Scientist: How does a nanobody grip a site made mostly of small hydrophobic side chains and glycines, with charged and polar groups scattered among them? That is the problem posed by the strands and loops of our target, a bacterial PRC-barrel domain-containing protein.

The target sequence is: MSAVAFDLRSVKGFLVADARGRVVGRVESPMYGTAPDMPDALAVRSGFMRGRRLVPAEAIGVIDQSTRVIGLSVVRESIRKFL

The starting nanobody is: QVQLVESGGGLVQAGGSLRLSCAASGRTDRILLMGWFRQAPGKEREFVAAIVWSDGGTYYADSVKGRFTISRDNAKNTVYLQMNSLKPEDTAVYYCAAVKNYHRGGGPVLDSYWGQGTQVTVSS

Structure prediction before any mutation:
Amino acid sequence: MSAVAFDLRSVKGFLVADARGRVVGRVESPMYGTAPDMPDALAVRSGFMRGRRLVPAEAIGVIDQSTRVIGLSVVRESIRKFL
Amino acid sequence: QVQLVESGGGLVQAGGSLRLSCAASGRTDRILLMGWFRQAPGKEREFVAAIVWSDGGTYYADSVKGRFTISRDNAKNTVYLQMNSLKPEDTAVYYCAAVKNYHRGGGPVLDSYWGQGTQVTVSS
Repeated sequence: MSAVAFDLRSVKGFLVADARGRVVGRVESPMYGTAPDMPDALAVRSGFMRGRRLVPAEAIGVIDQSTRVIGLSVVRESIRKFL
Repeated sequence: QVQLVESGGGLVQAGGSLRLSCAASGRTDRILLMGWFRQAPGKEREFVAAIVWSDGGTYYADSVKGRFTISRDNAKNTVYLQMNSLKPEDTAVYYCAAVKNYHRGGGPVLDSYWGQGTQVTVSS
């Protein structure tokens, strides 16, 4: 029930860490569903030519703007990969 | 409770080099990453470089790629920023930061810690 609304348009380049403190990657861009001005996910590049992961807004637990880090409430194995 | 102490700042001519150090002490368990940020007068603080504690992965701002290298001491909670080919635009106060990541109270928590900064001045 604890949905957290974040402004996903301003976090390009932020490092993304999963629930166990492992880095998933770096935010490449916001992603949009049916609302063209309200992104509902982040494209996160996982490095080493591994492609990208779709991080839904619901997986985000905290954003620290000062250090440019995003903490996820889930482990990285549960995050869907895509090109 | 993490204390961060920066050192290595100073005055250098354009094209020169400096090496910054940052030593972390206190409660250093669960460090996710350590890194460097900088702030020039009248400008917002900006990211420079970070190193991920668990795997040694490094990340850089585009403006410093190829010139700056972040590294860590394998035996200590200490990071270094080797700054080469310095430009007047690199003049700023450089801050070390550490981020701890843990899970409490039903969600993730990020705690950030900052040093007091070290001045780097690059003369033309």

Colleague: Every structure and binding effect here is predicted, and none is measured. Numbering runs sequentially along each chain, without an antibody scheme.

At the start, the binder's L32 in CDR1 lies against target A17 and G21. In CDR2, V52 meets target V23, and Y59 covers target L15, V23 and R26. In CDR3, V99 touches target T67, N101 hydrogen-bonds to the target's D18 backbone, and P108 and L110 rest on the patch around target V62. From the framework, F37 and W114 meet the target's T67 loop, and the Y60 backbone hydrogen-bonds to target R26.

Scientist: Does the binder swap L32M leave affinity intact?

Colleague: No, predicted affinity actually increases. Methionine touches target A17 and G21 just as leucine does, and binder N101 gains a contact with G21. The more flexible side chain may let the neighboring loops settle differently in this setting, though the contacts say little. L32M enters the baseline, the best design so far, on which each trial builds.

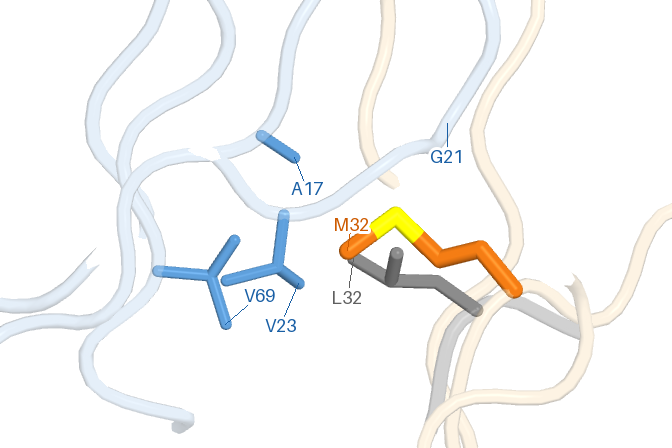
L32M beside target A17, G21, V23 and V69, with the old side chain gray, the new one orange and target residues blue. These views use one predicted model apiece and draw its polar contacts as dashes; the description keeps to bonds found in a majority of the models.

Scientist: Tell me whether N101F tends to improve or spoil binding.

Colleague: It seems to do neither in the predictions. This CDR3 position trades its hydrogen bond to target D18 and its contact with G21 for packing against A17, A19 and G71. Binder L110 picks up target I63, while P108 lets go of target L72 and S73. Gains and losses plausibly cancel, and the baseline keeps asparagine.

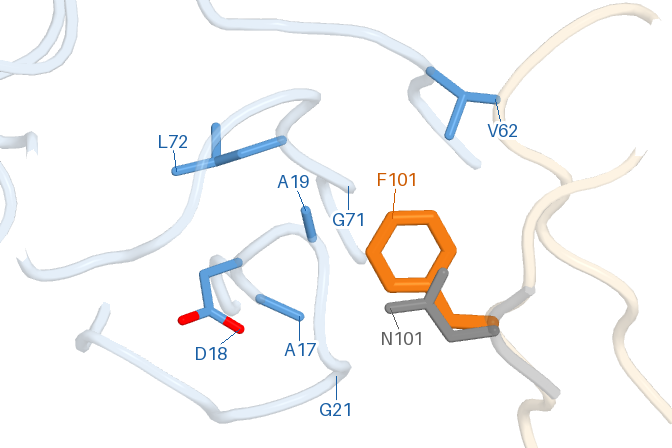
N101F among target A17, D18, A19, G21 and G71.

Scientist: Real talk, is G107R bad news for binding?

Colleague: No, the predicted news is neutral. Neither glycine nor arginine makes a lasting target contact from this CDR3 position, so the added charge apparently finds no partner. Glycine stays.

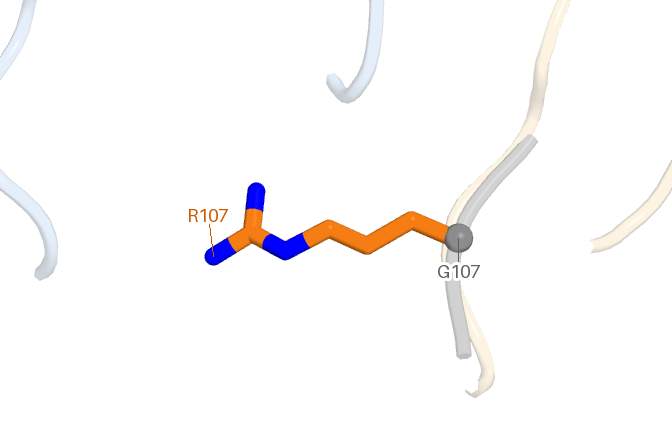
G107R, with no target residue close enough to be drawn.

Scientist: Does L33M+N101R+S112R leave affinity intact?

Colleague: No, predicted affinity drops steeply, and no reliable bound arrangement emerges. In the baseline, L33 in CDR1 grazes target L15 and V69, N101 bonds to the target's D18 backbone, and S112 in CDR3 skims target D64, S66 and T67. Two long arginines may be hard to accommodate, but the blame cannot be divided among the three swaps. None is kept.

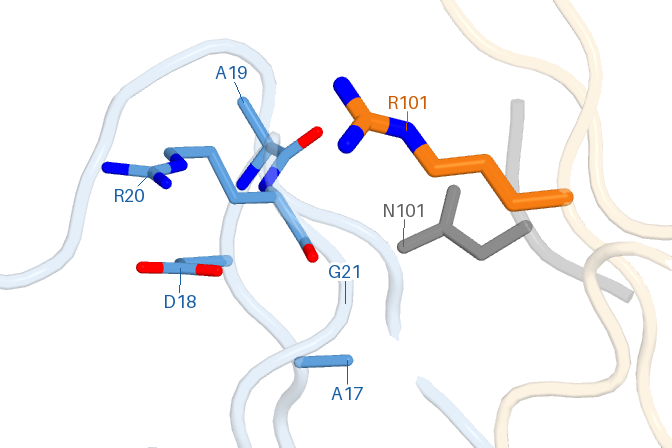
N101R laid onto the baseline pose, near target A17, D18, A19, R20 and G21.

Scientist: Would V52P+P108A+L110E tend to improve binding or spoil it?

Colleague: Neither, as modelled, although the pose shifts. Binder position 52 moves from target V23 to G21 and R22, and A108 only brushes the surface. E110 sits near the like charge of target D64 but hydrogen-bonds to the Q65 backbone. Binder Y59 and Y60 lose target R26, while F47 finds target L15 and S54 bonds to the target's R20 backbone. The new contacts seem to offset the lost ones, and the baseline stands.

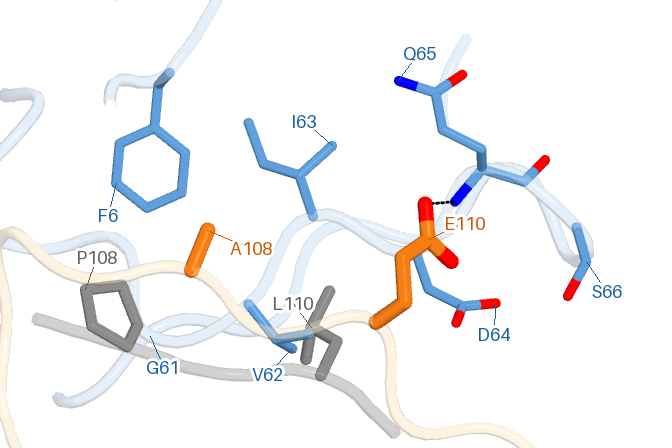
L110E and P108A near target G61, V62, I63, D64 and Q65, with the old binder laid onto the new pose.

Scientist: Is S112T bad news for binding?

Colleague: Yes, predicted binding suffers badly. Serine only lightly touches target D64, S66 and T67, yet with threonine the binder cannot be placed with confidence. Threonine keeps the hydroxyl and adds a methyl close to the backbone, which may crowd this spot or alter the shape of CDR3. Serine stays.

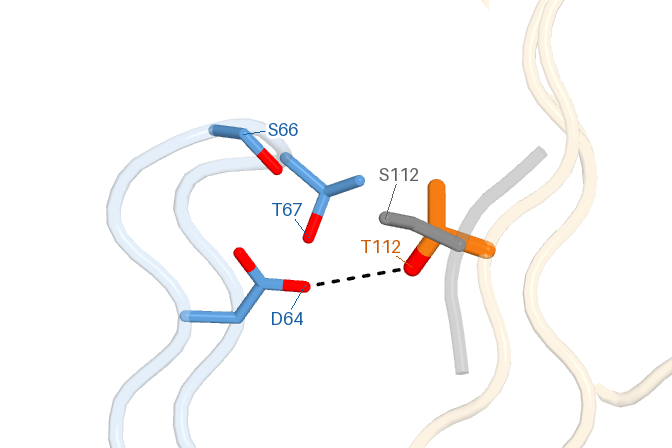
S112T beside target D64, S66 and T67.

Scientist: Does affinity stay intact with L110A?

Colleague: No, computed affinity falls sharply, leaving no dependable pose. Leucine spans target V62, D64 and V69, and alanine's lone methyl is probably too short to cover the two valines. The earlier glutamate variant gets by without leucine, but with two other swaps and a shifted pose. The baseline is unchanged.

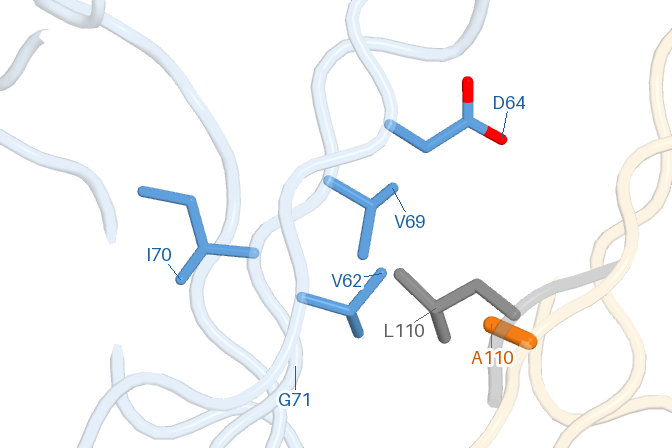
L110A laid onto the baseline pose, near target V62, D64, V69, I70 and G71.

Scientist: Let me know whether Y59K+G105E+P108I tends to improve or spoil binding.

Colleague: It is predicted to spoil it severely, with no trustworthy complex to inspect. The swaps remove the tyrosine ring from target L15, V23 and R26, put a charge on a CDR3 position with no steady contact, and replace the proline lying against target G61, V62, L72 and S73. This trial alone cannot separate those effects, and all three are dropped.

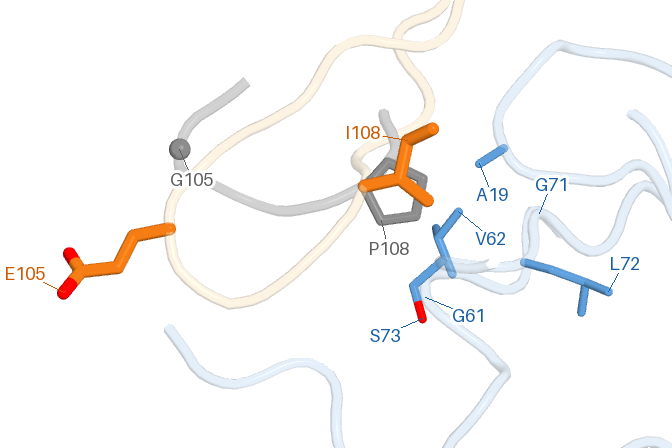
P108I and G105E, with target A19, G61, V62, G71, L72 and S73.

Scientist: Plainly, is Y59V bad news?

Colleague: Yes, modelled binding suffers heavily, and the binder's placement becomes uncertain. Tyrosine offers a broad face to target L15, V23 and R26, and aromatic rings suit both aliphatic groups and arginine. Valine is hydrophobic but much shorter, so reach and shape seem to matter here. Tyrosine stays.

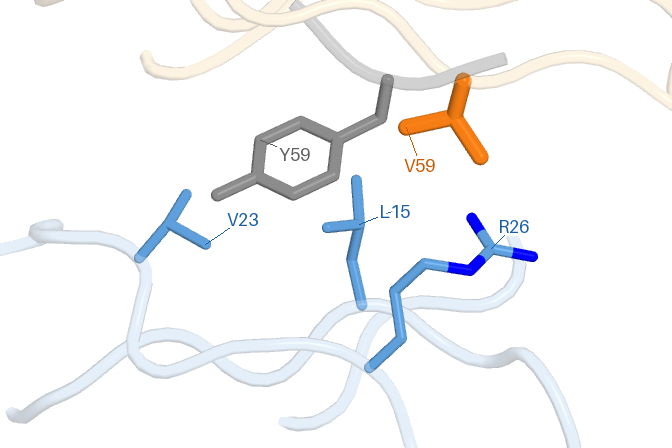
Y59V beside target L15, V23 and R26.

Scientist: Does V99I leave affinity intact?

Colleague: No, expected affinity drops a long way. Valine rests on target T67, and with just one more carbon there is no convincing pose. That suggests a snug fit at the base of CDR3, although the contacts do not establish a clash. Valine stays.

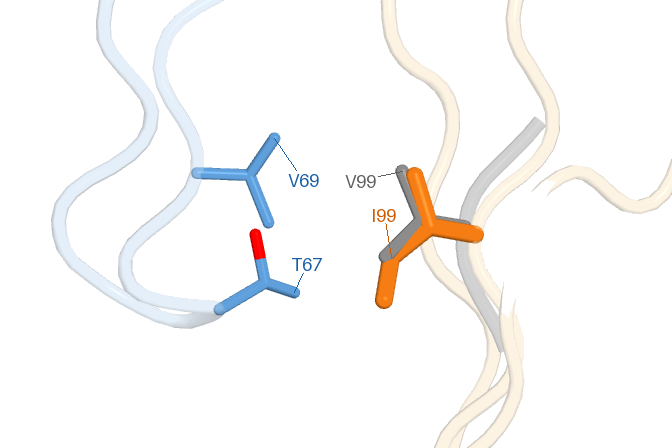
V99I beside target T67 and V69.

Scientist: Does H103F tend to help binding or hurt it?

Colleague: It appears to do neither in the predictions. Histidine at this CDR3 position hardly reaches target A19, whereas phenylalanine lies against both A19 and S73. A nonpolar ring suits alanine's methyl, but the added contact may be too modest to count alone. The baseline keeps histidine.

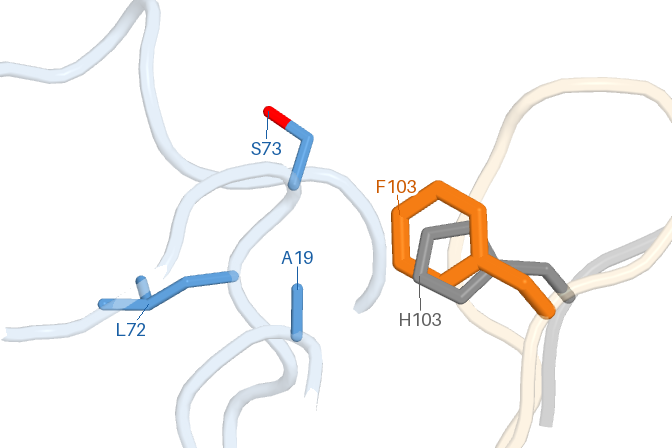
H103F beside target A19, L72 and S73.

Scientist: Is N101L bad news for binding?

Colleague: No, it is predicted to be neutral. Leucine gives up the hydrogen bond to the target's D18 backbone and only skims the loop from D18 to G21. Together with N101F, this suggests the bond is dispensable. The swap is not carried forward.

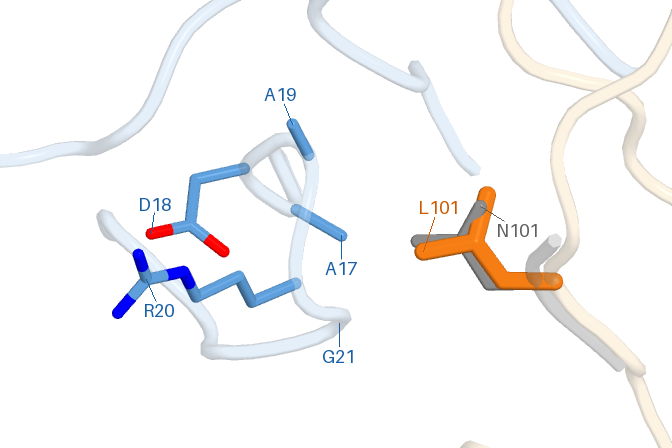
N101L beside target A17, D18, A19, R20 and G21.

Scientist: Does P108I by itself leave affinity intact?

Colleague: Yes, computed affinity is intact. Isoleucine meets target A19 and G71 in place of proline's G61, V62, L72 and S73, apparently an even trade. That points to Y59K, G105E or the combination as the cause of the earlier loss, and Y59V makes the missing tyrosine a reasonable suspect. Proline stays.

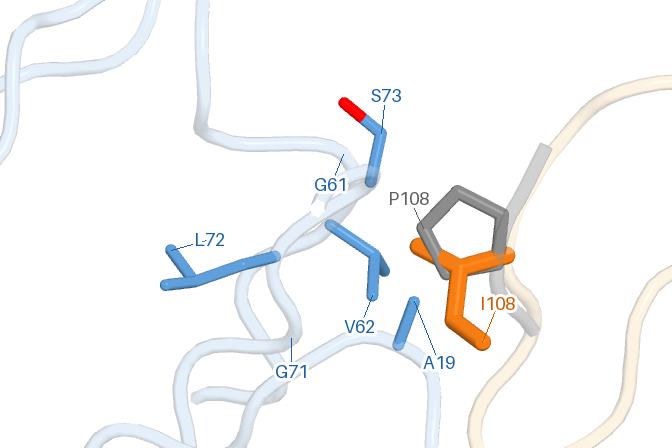
P108I among target A19, G61, V62, G71, L72 and S73.

Scientist: Tell me whether N101F+H103F+L110I tends to improve or spoil binding.

Colleague: It tends to improve predicted binding. F101 lies on target A17, V62 and G71, and F103 on target A19 and S73. I110 keeps leucine's contacts with target V62, D64 and V69, while P108 retains only target G61. Small target residues plausibly leave room for flat rings to approach closely. Still, each phenylalanine is neutral alone and L110I has no trial of its own, so no single swap earns the credit. All three enter the baseline.

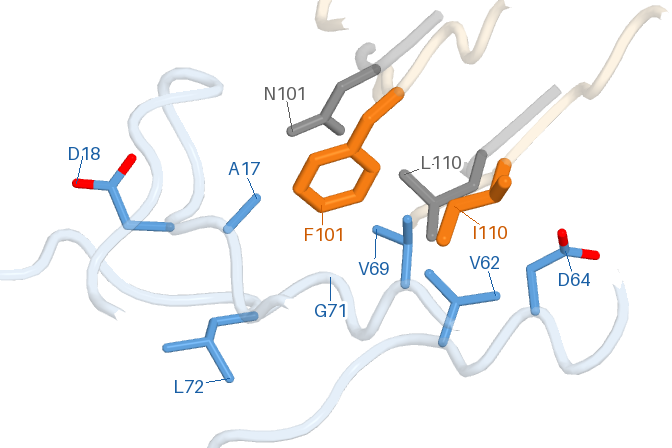
N101F and L110I among target A17, V62, D64, V69 and G71.

Scientist: Real talk, is L33Q bad news?

Colleague: Yes, predicted binding suffers greatly, and no reliable pose remains. Leucine's faint contact with target L15 and V69 does not explain so large a loss. It may support the binder's own loops, or a polar amide may be costly beside those hydrophobic residues. Leucine stays.

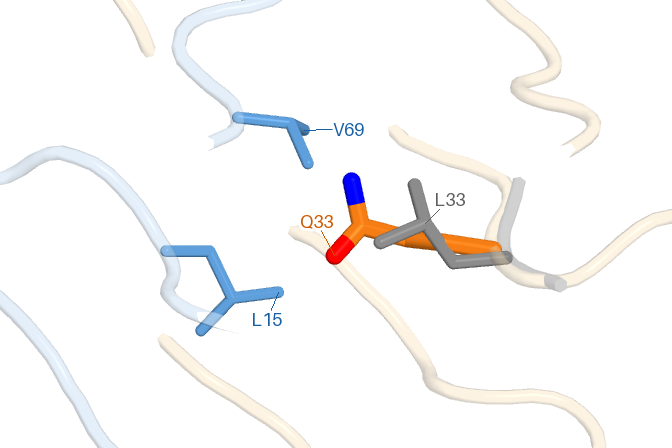
L33Q beside target L15 and V69.

Scientist: Does F103W leave affinity intact?

Colleague: No, modelled affinity drops. Tryptophan keeps the contacts with target A19 and S73 and even hydrogen-bonds to the A19 backbone. However, binder F101 loses target V62 and picks up D18, A19 and G21. The larger ring may nudge its neighbor off a useful hydrophobic contact. The baseline keeps phenylalanine.

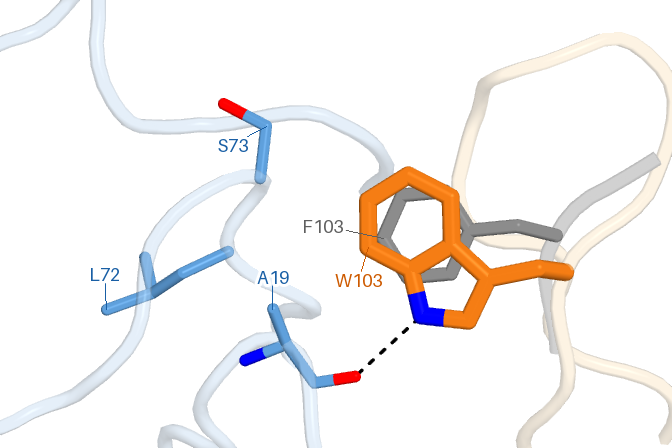
F103W beside target A19, L72 and S73.

Scientist: On the present baseline, does S112T tend to improve or spoil binding?

Colleague: It is again predicted to spoil it badly, this time with a pose to examine. Threonine hydrogen-bonds to target D64 and touches T67. Elsewhere, despite a little new packing, binder F37 loses target R68, Y60 loses its bond to target R26, and F101 loses target V62. A local gain seems to disturb the wider fit, and serine stays.

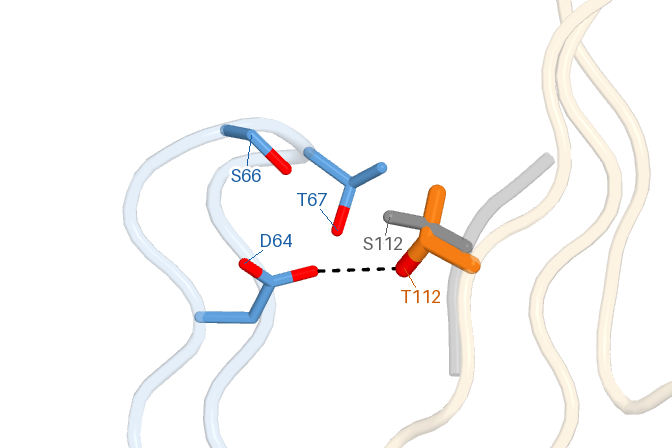
S112T next to target D64, S66 and T67.

Scientist: Is L33V+P108W+S112T bad news for binding?

Colleague: Yes, expected binding suffers severely, with no credible placement of the binder. The swaps shorten the leucine near target L15 and V69, put a bulky ring where proline meets target G61, and repeat the threonine near target D64. S112T is damaging enough alone, so this says little about the other two. None is kept.

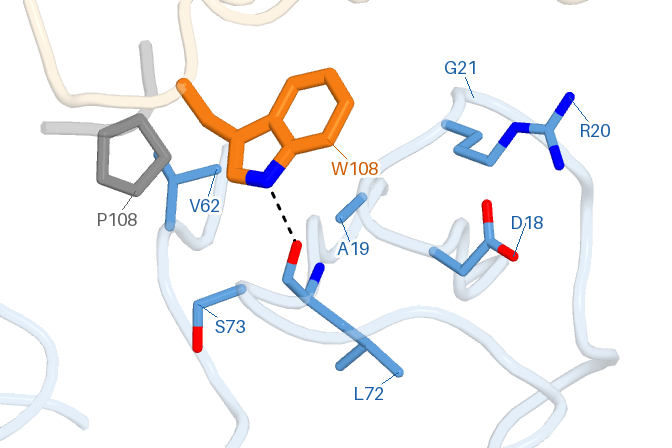
P108W with target D18, A19, R20, G21, V62, L72 and S73.

Scientist: Does M32L leave affinity intact?

Colleague: No, predicted affinity actually rises. The restored leucine touches target A17 and G21 as methionine does, and binder V99 gains target V69. Since methionine is favored with the original CDR3, the preference probably depends on the surroundings, perhaps on F101, which now shares target A17. M32L enters the baseline.

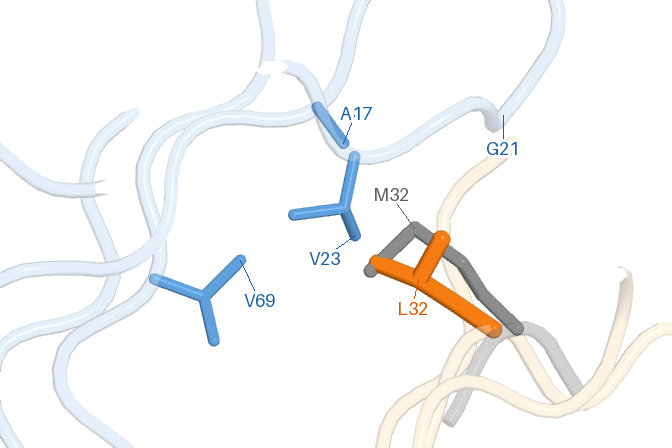
M32L beside target A17, G21, V23 and V69.

Scientist: Which design comes out best overall?

Colleague: The starting nanobody with N101F+H103F+L110I. It is predicted to bind far better than the start, and its interface is modelled with confidence.

Its sequence is: QVQLVESGGGLVQAGGSLRLSCAASGRTDRILLMGWFRQAPGKEREFVAAIVWSDGGTYYADSVKGRFTISRDNAKNTVYLQMNSLKPEDTAVYYCAAVKFYFRGGGPVIDSYWGQGTQVTVSS

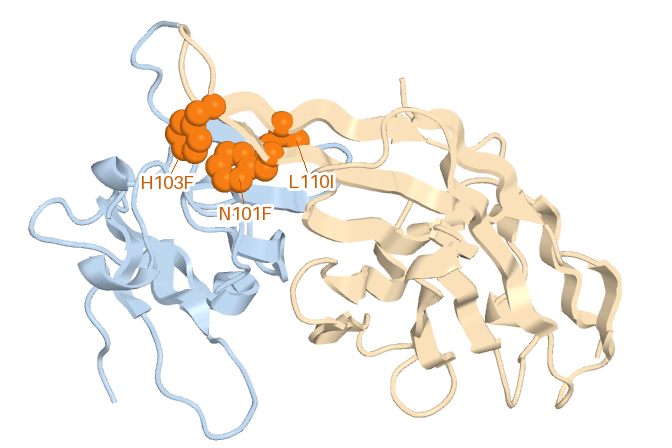
The final complex, with the target pale blue, the binder pale orange and the side chains from N101F+H103F+L110I as orange spheres.

Scientist: So what does this target want from a binder?

Colleague: The predictions favor closely fitted hydrophobic packing. In CDR3, that means phenylalanines at 101 and 103 over target A17, A19, V62, G71 and S73, together with isoleucine at 110 across target V62 and V69. Alongside that set, they favor leucine at 32 against target A17 and G21. They also favor keeping tyrosine at 59 over target L15, V23 and R26, valine at 99 against target T67 and V69, and the framework contacts around target R26 and T67.

Binder positions 107 and 108 tolerate some change. The swaps to avoid, by these predictions, are those that shrink 59 or 110, make 33 polar, or enlarge V99, F103 or S112. An extra hydrogen bond is no guarantee of improvement when packing elsewhere is lost.